Mutating a minibinder against a Treponema acyl-ACP thioesterase

The target is an acyl-ACP thioesterase from Treponema.

Target sequence: MFVDYEFQPRYEDFYKNGTMRLPSVLRLFETTSCKHSDIVKDNILADTENGKAWVLTDWYLKINFLPKIGQKVTCKTWTQPIKQILFSIRDYEIYADGELAVSCISRWIILDLKTNRPQRFDSSFEEQYKTEDKCVFGEPKLPHLETPEAFTNEVPIIIRRCDVDYNDHVHNLTYIDYALEALPEEVYTANDYTSLRINYKQAVKPGEQIVCKYAFVEGKHICCIFNSEGELKTQIEFGTNAE

Starting binder: MSKAEEFVEELEDLLATENPEEYREEMLNIIVDAYMSLYIKEMFTNKEFEEILNRIEEIEEKVK

Here is the predicted structure of the unmutated complex.
């Protein structure tokens, strides 16, 4: 089934040049996903009584343009049929005044909380979510990721109390805020992205010290979030028009 | 040899038995483990990522 949600804009959702912020784009995707789960009566908030949790592993966005303040913005989402039994793939489209602005796929697993091992997906999921055999990119393949060998900037990150969710981990949508702090000023100020690729490798716990390291490699702005032990937590890659 | 490739070789051995369908549930669980190893541990470091991925996907199509 296809699920539609009309964006309820707030001033903080837009950068000063009137274009929508990337964190707000991801939040719109999350809100639309929650609407789908509510319709199919799937309690996606972790419930220890059910012994399972949904885990987001990846985002991939292609951005034709970011919506502007004053436009009517809608989000459409659906889930794909299960092709890899480890993953559920979810698609999104954002329209601004009826024009396709952003296309996205996200990739999810279910963890068994008792064993900390993934559960496989099957036809019962496809029946519950009423999957659609449609992918915004033709194929549900995510771009390959390579961690840069060298970085040209780093920003220590202070984890705020509001960054921690009910699972005692940094909320997935917060990591892009950390990456945006490490971008060059001119890249941040332009707010003019063509793509966004995020991989969540490991969750950050309260009390961990983290740093965001930046590199520009082969036309991509790459931000990598490490803990104090040098373990990679999240990698975020921004494409721009200047590639 | 990567851990994901070890899982793939185990799957290939089970598929080569006389009655591979007897191992269907076991193979599905090994496919999950192969994907987990490849995507979670090896995605950033495995030079053979795409080759191993294609082998896992081909096996899954035969098993499911």
């Amino acid at each position: 089934m296809f699920v539609d949600y009309e964006f309820q804009p707030r001033y903080e959702d837009f950068y000063k040049n009137g274009t929508m912020r990337l964190p707000s784009v991801l939040r719109l995707f999350e809100t639309t996903s929650c609407k789908h789960s509510d319709i199919v009566k799937d309690n996606i908030l972790a419930d220890t009584e059910n012994g399972k949790a949904w885990v987001l592993t990846d985002w991939y966005l292609k951005i034709n343009f970011l919506p502007k303040i004053g436009q009517k913005v809608t989000c459409k989402t659906w889930t794909q049929p299960i092709k890899q039994i480890l993953f559920s793939i979810r698609d999104y489209e954002i329209y601004a005044d009826g024009e396709l602005a952003v296309s996205c796929i996200s990739r999810w697993i279910i963890l068994d909380l008792k064993t900390n091992r993934p559960q496989r997906f099957d036809s019962s999921f496809e029946e519950q979510y009423k999957t659609e055999d449609k992918c915004v990119f033709g194929e549900p393949k995510l771009p390959h990721l390579e961690t840069p060998e060298a970085f040209t900037n780093e920003v220590p990150i202070i984890i705020r109390r509001c960054d921690v969710d009910y699972n005692d981990h940094v909320h997935n949508l917060t990591y892009i805020d950390y990456a945006l702090e490490a971008l060059p000023e001119e890249v941040y100020t332009a707010n003019d992205y063509t793509s966004l690729r995020i991989n969540y490798k490991q969750a950050v716990k309260p009390g961990e010290q983290i740093v965001c390291k930046y590199a520009f490699v082969e036309g991509k702005h790459i931000c990598c979030i490490f803990n104090s032990e040098g373990e990679l937590k999240t990698q975020i890659e921004f494409g721009t028009n200047a590639e | 040899m990567s851990k994901a490739e070890e899982f793939v070789e185990e799957l290939e051995d089970l598929l080569a038995t006389e009655n591979p369908e007897e191992y269907r549930e076991e193979m599905l669980n090994i496919i999950v483990d192969a994907y987990m190893s490849l995507y979670i541990k090896e995605m950033f470091t495995n030079k053979e990522f795409e080759e191993i991925l294609n082998r896992i996907e081909e096996i899954e199509e035969k098993v499911k």

All structures and effects described here come from a prediction model rather than measurement, and real binding may differ.

Problem: What happens when binder tyrosine 39, in helix 2, goes to aspartate and methionine 43, in the following loop, to histidine?

Solution: Predicted binding is much weaker. Tyr39 had hydrogen bonded to target Gln84 and rested against Phe87 and Arg107, while Met43 touched target Asn199. The model cannot place the mutant reliably, perhaps because a short, charged aspartate cannot cover what the ring did. The starting design remains the incumbent.

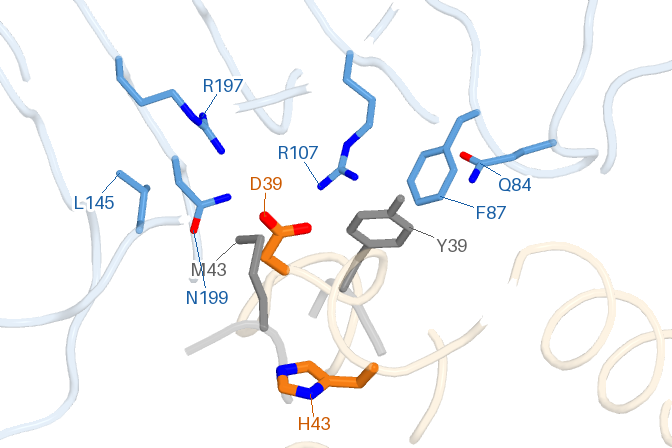
Tyrosine 39 to aspartate and methionine 43 to histidine near target Gln84, Phe87 and Asn199, with old side chains gray, new ones orange and target residues blue. Throughout, dashed lines are the polar contacts of just the one model drawn; only those that persist from model to model count as bonds in the text.

Problem: How about valine 32 to alanine in helix 2, with glutamate 60 to aspartate in helix 3?

Solution: By the model, this mutant is far less likely to bind. Val32 had nestled against target Ile85, Pro118 and Arg120, and Glu60 hydrogen bonded to the backbone of that same Ile85. Shortening both may put these partners out of reach, though no dependable complex emerges to check.

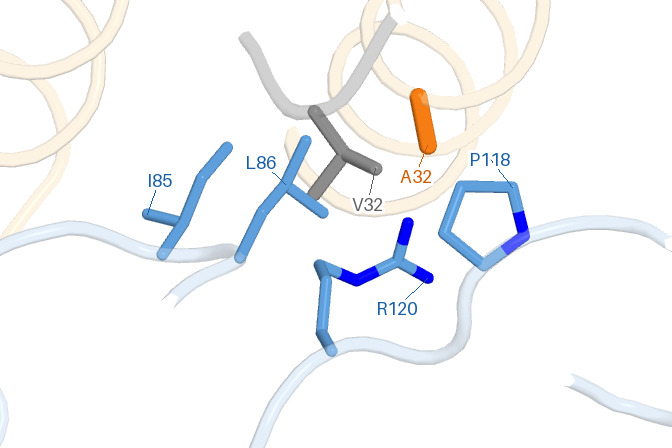
Valine 32 to alanine beside target Ile85, Pro118 and Arg120.

Problem: What of phenylalanine 44 to tryptophan in the loop, with glutamate 60 to tyrosine?

Solution: Predicted binding falls sharply, and the binder's placement becomes uncertain. Phe44 had sat among target Leu145, Asn199, Lys201, Leu232 and Gln235. A larger ring may not fit there, or tyrosine may fail to replace Glu60's bond to the target backbone.

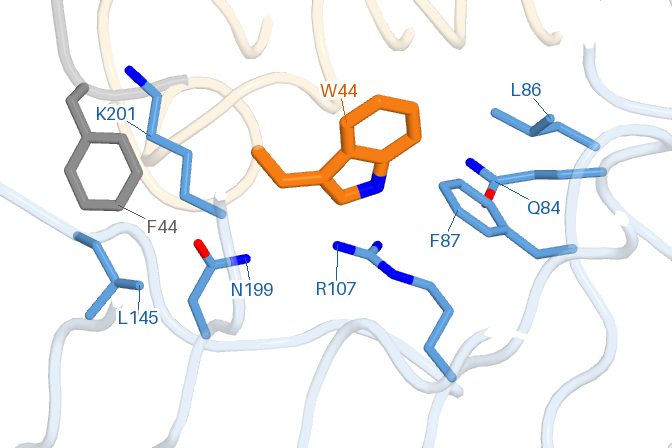
Phenylalanine 44 to tryptophan, overlaid on the earlier pose near target Leu145, Asn199 and Lys201.

Problem: How does helix 2 take valine 32 to isoleucine and tyrosine 35 to alanine?

Solution: The model rates binding much less likely and offers no trustworthy complex. Tyr35 had covered target Gln84 and Leu86. Removing its ring is a bigger change than adding a carbon at binder position 32, so alanine is the likelier cause.

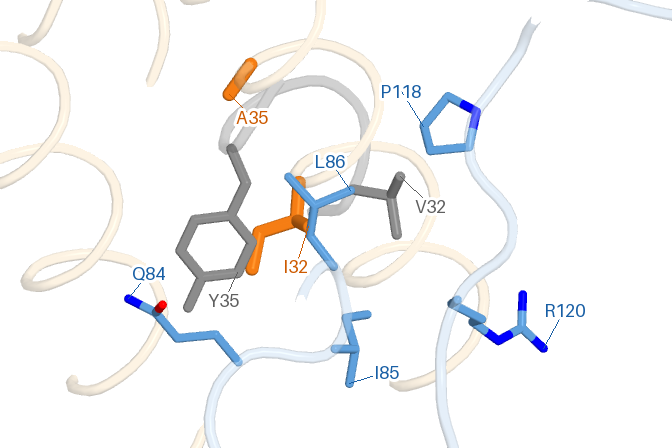
Valine 32 to isoleucine and tyrosine 35 to alanine, overlaid on the earlier pose near target Gln84, Ile85 and Leu86.

Problem: What comes of methionine 36 to valine in helix 2, with phenylalanine 44 to tryptophan?

Solution: Predicted binding is about the same, so the incumbent stays. Val36 keeps methionine's contacts with target Leu86 and Pro118. Trp44 trades phenylalanine's partners for target His144, and new backbone hydrogen bonds form with target Lys201 and Glu146. Tryptophan's acceptance here casts suspicion on the earlier Tyr60.

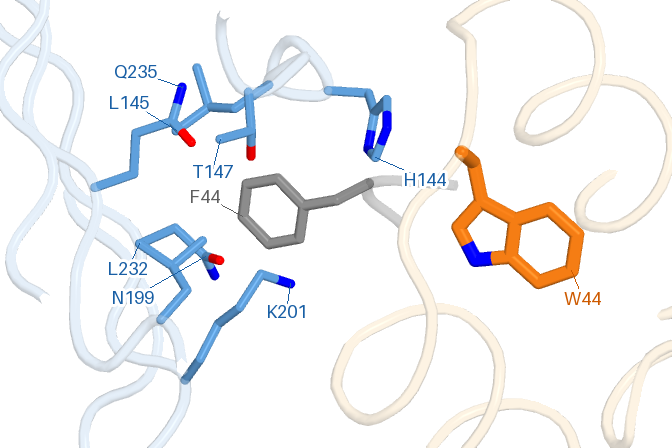
Phenylalanine 44 to tryptophan near target His144, Leu145 and Lys201.

Problem: What if leucine 28 goes to glutamate and tyrosine 35 to phenylalanine, both in helix 2?

Solution: The mutant is much less likely to bind, by the model, and has no clear docking position. Leu28 had leaned on target Ile85 and Arg120. A carboxylate may suit the greasy Ile85 poorly, but losing the binder's Tyr35 hydroxyl could also matter.

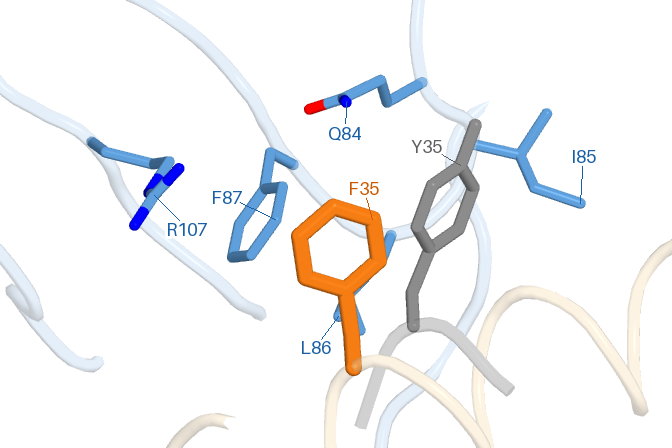
Tyrosine 35 to phenylalanine, overlaid on the earlier pose near target Gln84 and Leu86.

Problem: How about leucine 28 to isoleucine with valine 32 to isoleucine?

Solution: Predicted binding is stronger, and this mutant becomes the incumbent. Ile32 retains target Ile85, Pro118 and Arg120, possibly filling the space more fully, while Ile28 keeps only target Arg120. Elsewhere, binder Ile40 gains target Thr57 and Lys201.

There are apparent costs: binder Asn29 loses its hydrogen bond to target Arg120, binder Arg24 approaches that like charge, and binder Phe44 leaves target Leu145 and Asn199. Neither mutation can claim the gain alone, but Ile32 now looks less responsible for the setback it shared with Ala35.

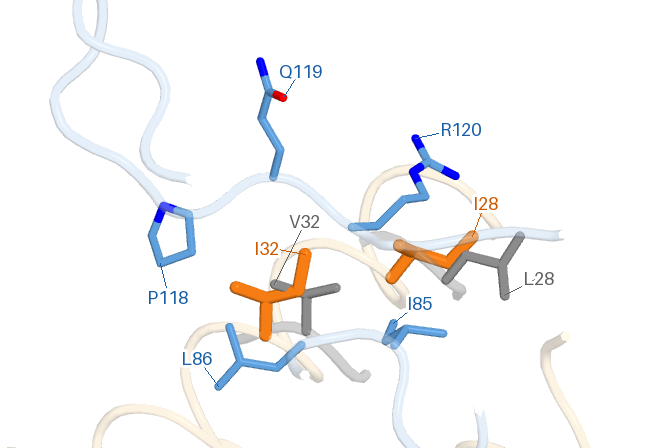
Leucine 28 and valine 32, each to isoleucine, beside target Ile85, Pro118 and Arg120.

Problem: What follows from tyrosine 39 to glutamine and glutamate 60 to aspartate?

Solution: Modelled binding weakens. Gln39 still lies against target Phe87 and Arg107, but hydrogen bonds to the latter instead of target Gln84. Asp60 hardly reaches the target and loses the bond to its Ile85 backbone, suggesting that length matters even when charge is preserved.

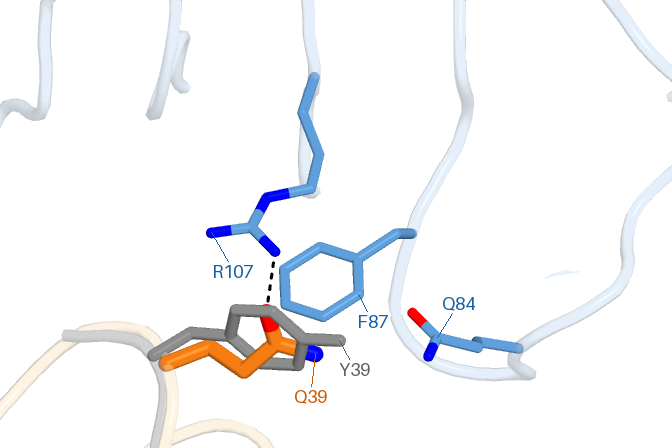
Tyrosine 39 to glutamine among target Gln84, Phe87 and Arg107.

Problem: What about isoleucine 40 to valine in helix 2, with glutamate 42 to aspartate in the loop?

Solution: The model finds this mutant less likely to bind. Both new residues make backbone hydrogen bonds with target Lys201, which Glu42 had only grazed, but the smaller Val40 gives up target Thr57. The lost packing may outweigh the new bonds.

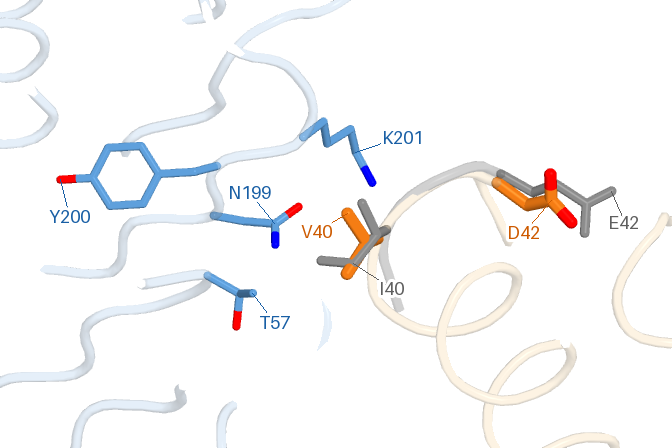
Isoleucine 40 to valine and glutamate 42 to aspartate near target Thr57 and Lys201.

Problem: How does helix 2 respond to glutamate 25 to valine and tyrosine 35 to phenylalanine?

Solution: Predicted binding is far weaker, with no reliable bound arrangement. Valine cannot make Glu25's salt bridge to target Arg120. However, both mutants carrying Phe35 fare badly, so the missing hydroxyl remains a suspect too.

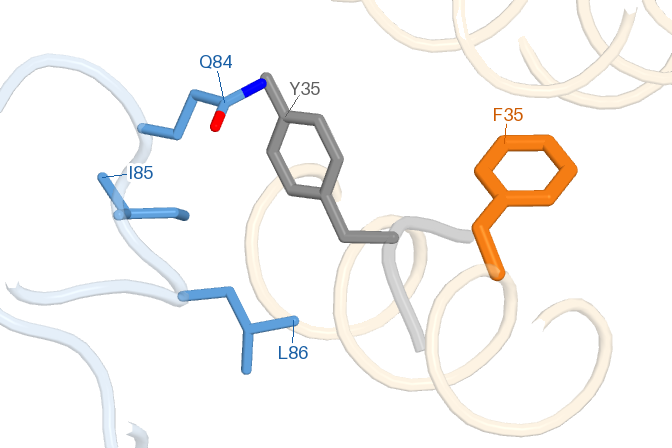
Tyrosine 35 to phenylalanine, overlaid on the earlier pose beside target Gln84, Ile85 and Leu86.

Problem: What happens with tyrosine 39 to phenylalanine and, in helix 3, phenylalanine 49 to serine?

Solution: Binding becomes much less likely, by the model. Phe39 stays against target Phe87 and Arg107 but has no hydroxyl for target Gln84. Ser49 scarcely meets target His144, where the ring had rested, and binder Lys64 loses its bond to the target's Lys83 backbone. Either mutation could drive the drop.

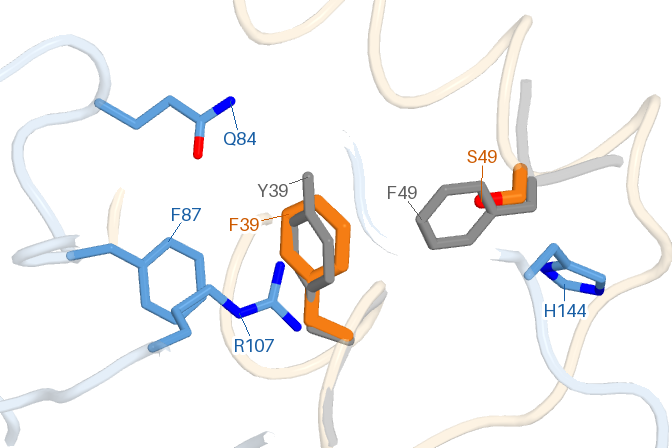
Tyrosine 39 to phenylalanine and phenylalanine 49 to serine with target Gln84, Phe87, Arg107 and His144.

Problem: What of isoleucine 28 to leucine, with glutamate 61 to aspartate in helix 3?

Solution: This mutant is more likely to bind, by the model, and takes over as the incumbent. Leu28 regains target Ile85, and binder Ile32 adds target Leu86. Binder Asn29 again hydrogen bonds to target Arg120, which binder Arg24 no longer crowds. Position 61 has no lasting target contact either way, so leucine is the more plausible cause.

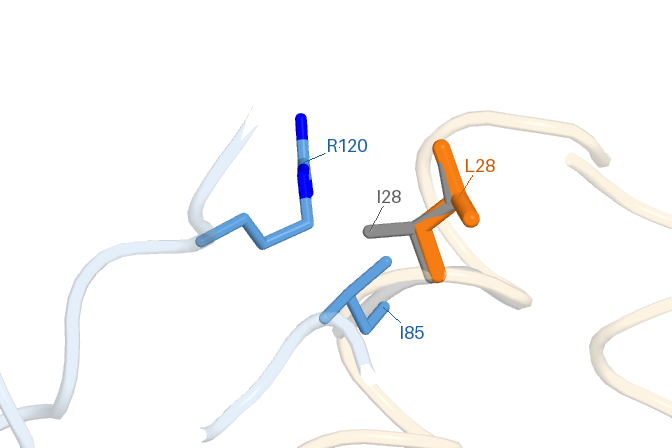
Isoleucine 28 to leucine beside target Ile85 and Arg120.

Problem: How does helix 3 take glutamate 50 to leucine and glutamate 57 to lysine?

Solution: Predicted binding drops steeply, leaving the complex ill defined. Glu50 had only brushed target Lys141, whereas Glu57 hydrogen bonded to target Gln84. Lysine may forfeit that bond and bring unwelcome positive charge toward target Lys83.

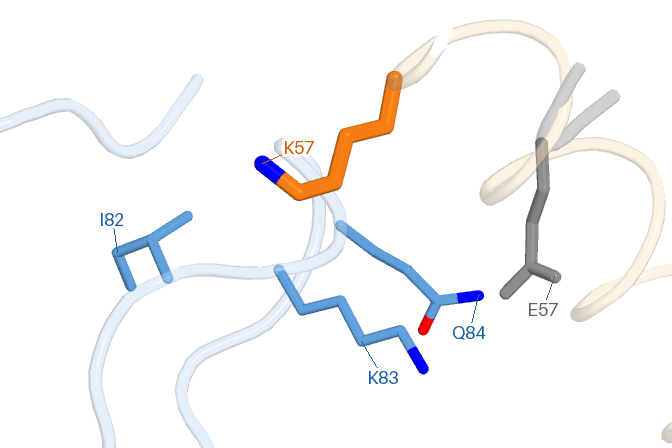
Glutamate 57 to lysine, overlaid on the earlier pose near target Lys83 and Gln84.

Problem: What comes of isoleucine 40 to phenylalanine and methionine 43 to aspartate?

Solution: Predicted binding is essentially unchanged, and the incumbent stands. Phe40 keeps target Thr57 and exchanges target Lys201 for Phe87. Met43 had lain against target Thr147 and Leu232, while Asp43 only skims the threonine. Both positions may be tolerant, or a gain may cancel a loss.

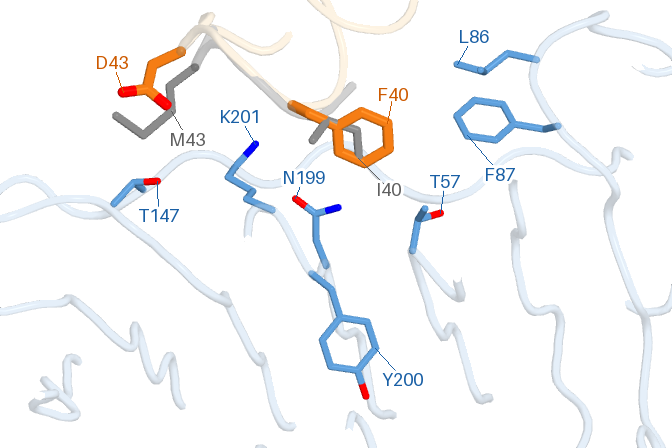
Isoleucine 40 to phenylalanine and methionine 43 to aspartate near target Thr57, Phe87 and Thr147.

Problem: What if isoleucine 32 goes to lysine and glutamate 60 to phenylalanine?

Solution: The model predicts much weaker binding and cannot settle on a placement. Ile32 had fitted among target Ile85, Leu86, Pro118 and Arg120, where a positive charge is probably costly. Phenylalanine's side chain also cannot replace Glu60's hydrogen bond to the target.

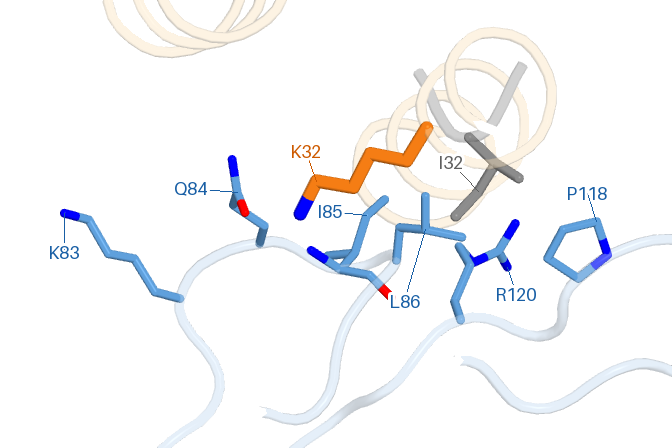
Isoleucine 32 to lysine, overlaid on the earlier pose among target Ile85, Leu86, Pro118 and Arg120.

Problem: How about asparagine 29 to tyrosine and isoleucine 32 to serine in helix 2?

Solution: By the model, binding is far less likely, and no convincing complex forms. Small, polar serine probably leaves the target's Ile85 and Pro118 poorly covered, while bulky tyrosine may disrupt the bond Asn29 made to target Arg120.

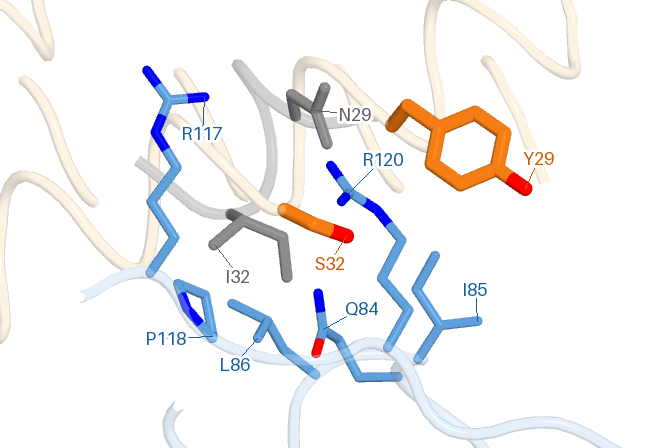
Asparagine 29 to tyrosine and isoleucine 32 to serine near target Ile85, Pro118 and Arg120.

The best design differs from the start by valine 32 to isoleucine and glutamate 61 to aspartate, and its predicted binding is much stronger.

Final binder: MSKAEEFVEELEDLLATENPEEYREEMLNIIIDAYMSLYIKEMFTNKEFEEILNRIEEIEDKVK

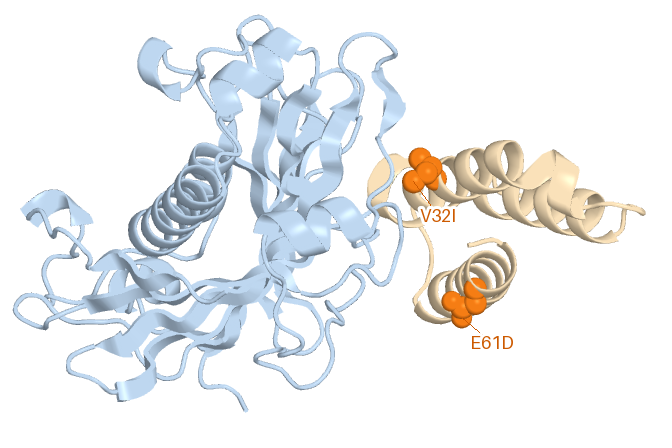
The final complex, with the target pale blue, the binder pale orange and side chains that differ from the start as orange spheres.

The predictions favor a helix that lays hydrophobic side chains across target Ile85, Leu86 and Pro118: binder Leu28, Ile31, Ile32, Tyr35 and Met36. Around them, binder Glu25 and Asp33 form salt bridges with target Arg120 and Arg117, respectively, and binder Asn29 hydrogen bonds to target Arg120. Binder Tyr39 and Glu57 hydrogen bond to target Gln84, binder Glu60 is long enough to reach the target's Ile85 backbone, and binder Phe49 offers a ring to target His144.

Binder positions 36, 40, 43 and 44 accept some substitutions. Because the mutations come in pairs, the warnings are inferences, but the model appears to disfavor small or charged residues at 32, an acid at 28, replacing either tyrosine at 35 or 39, shrinking 49, and giving up the glutamates at 25, 57 and 60.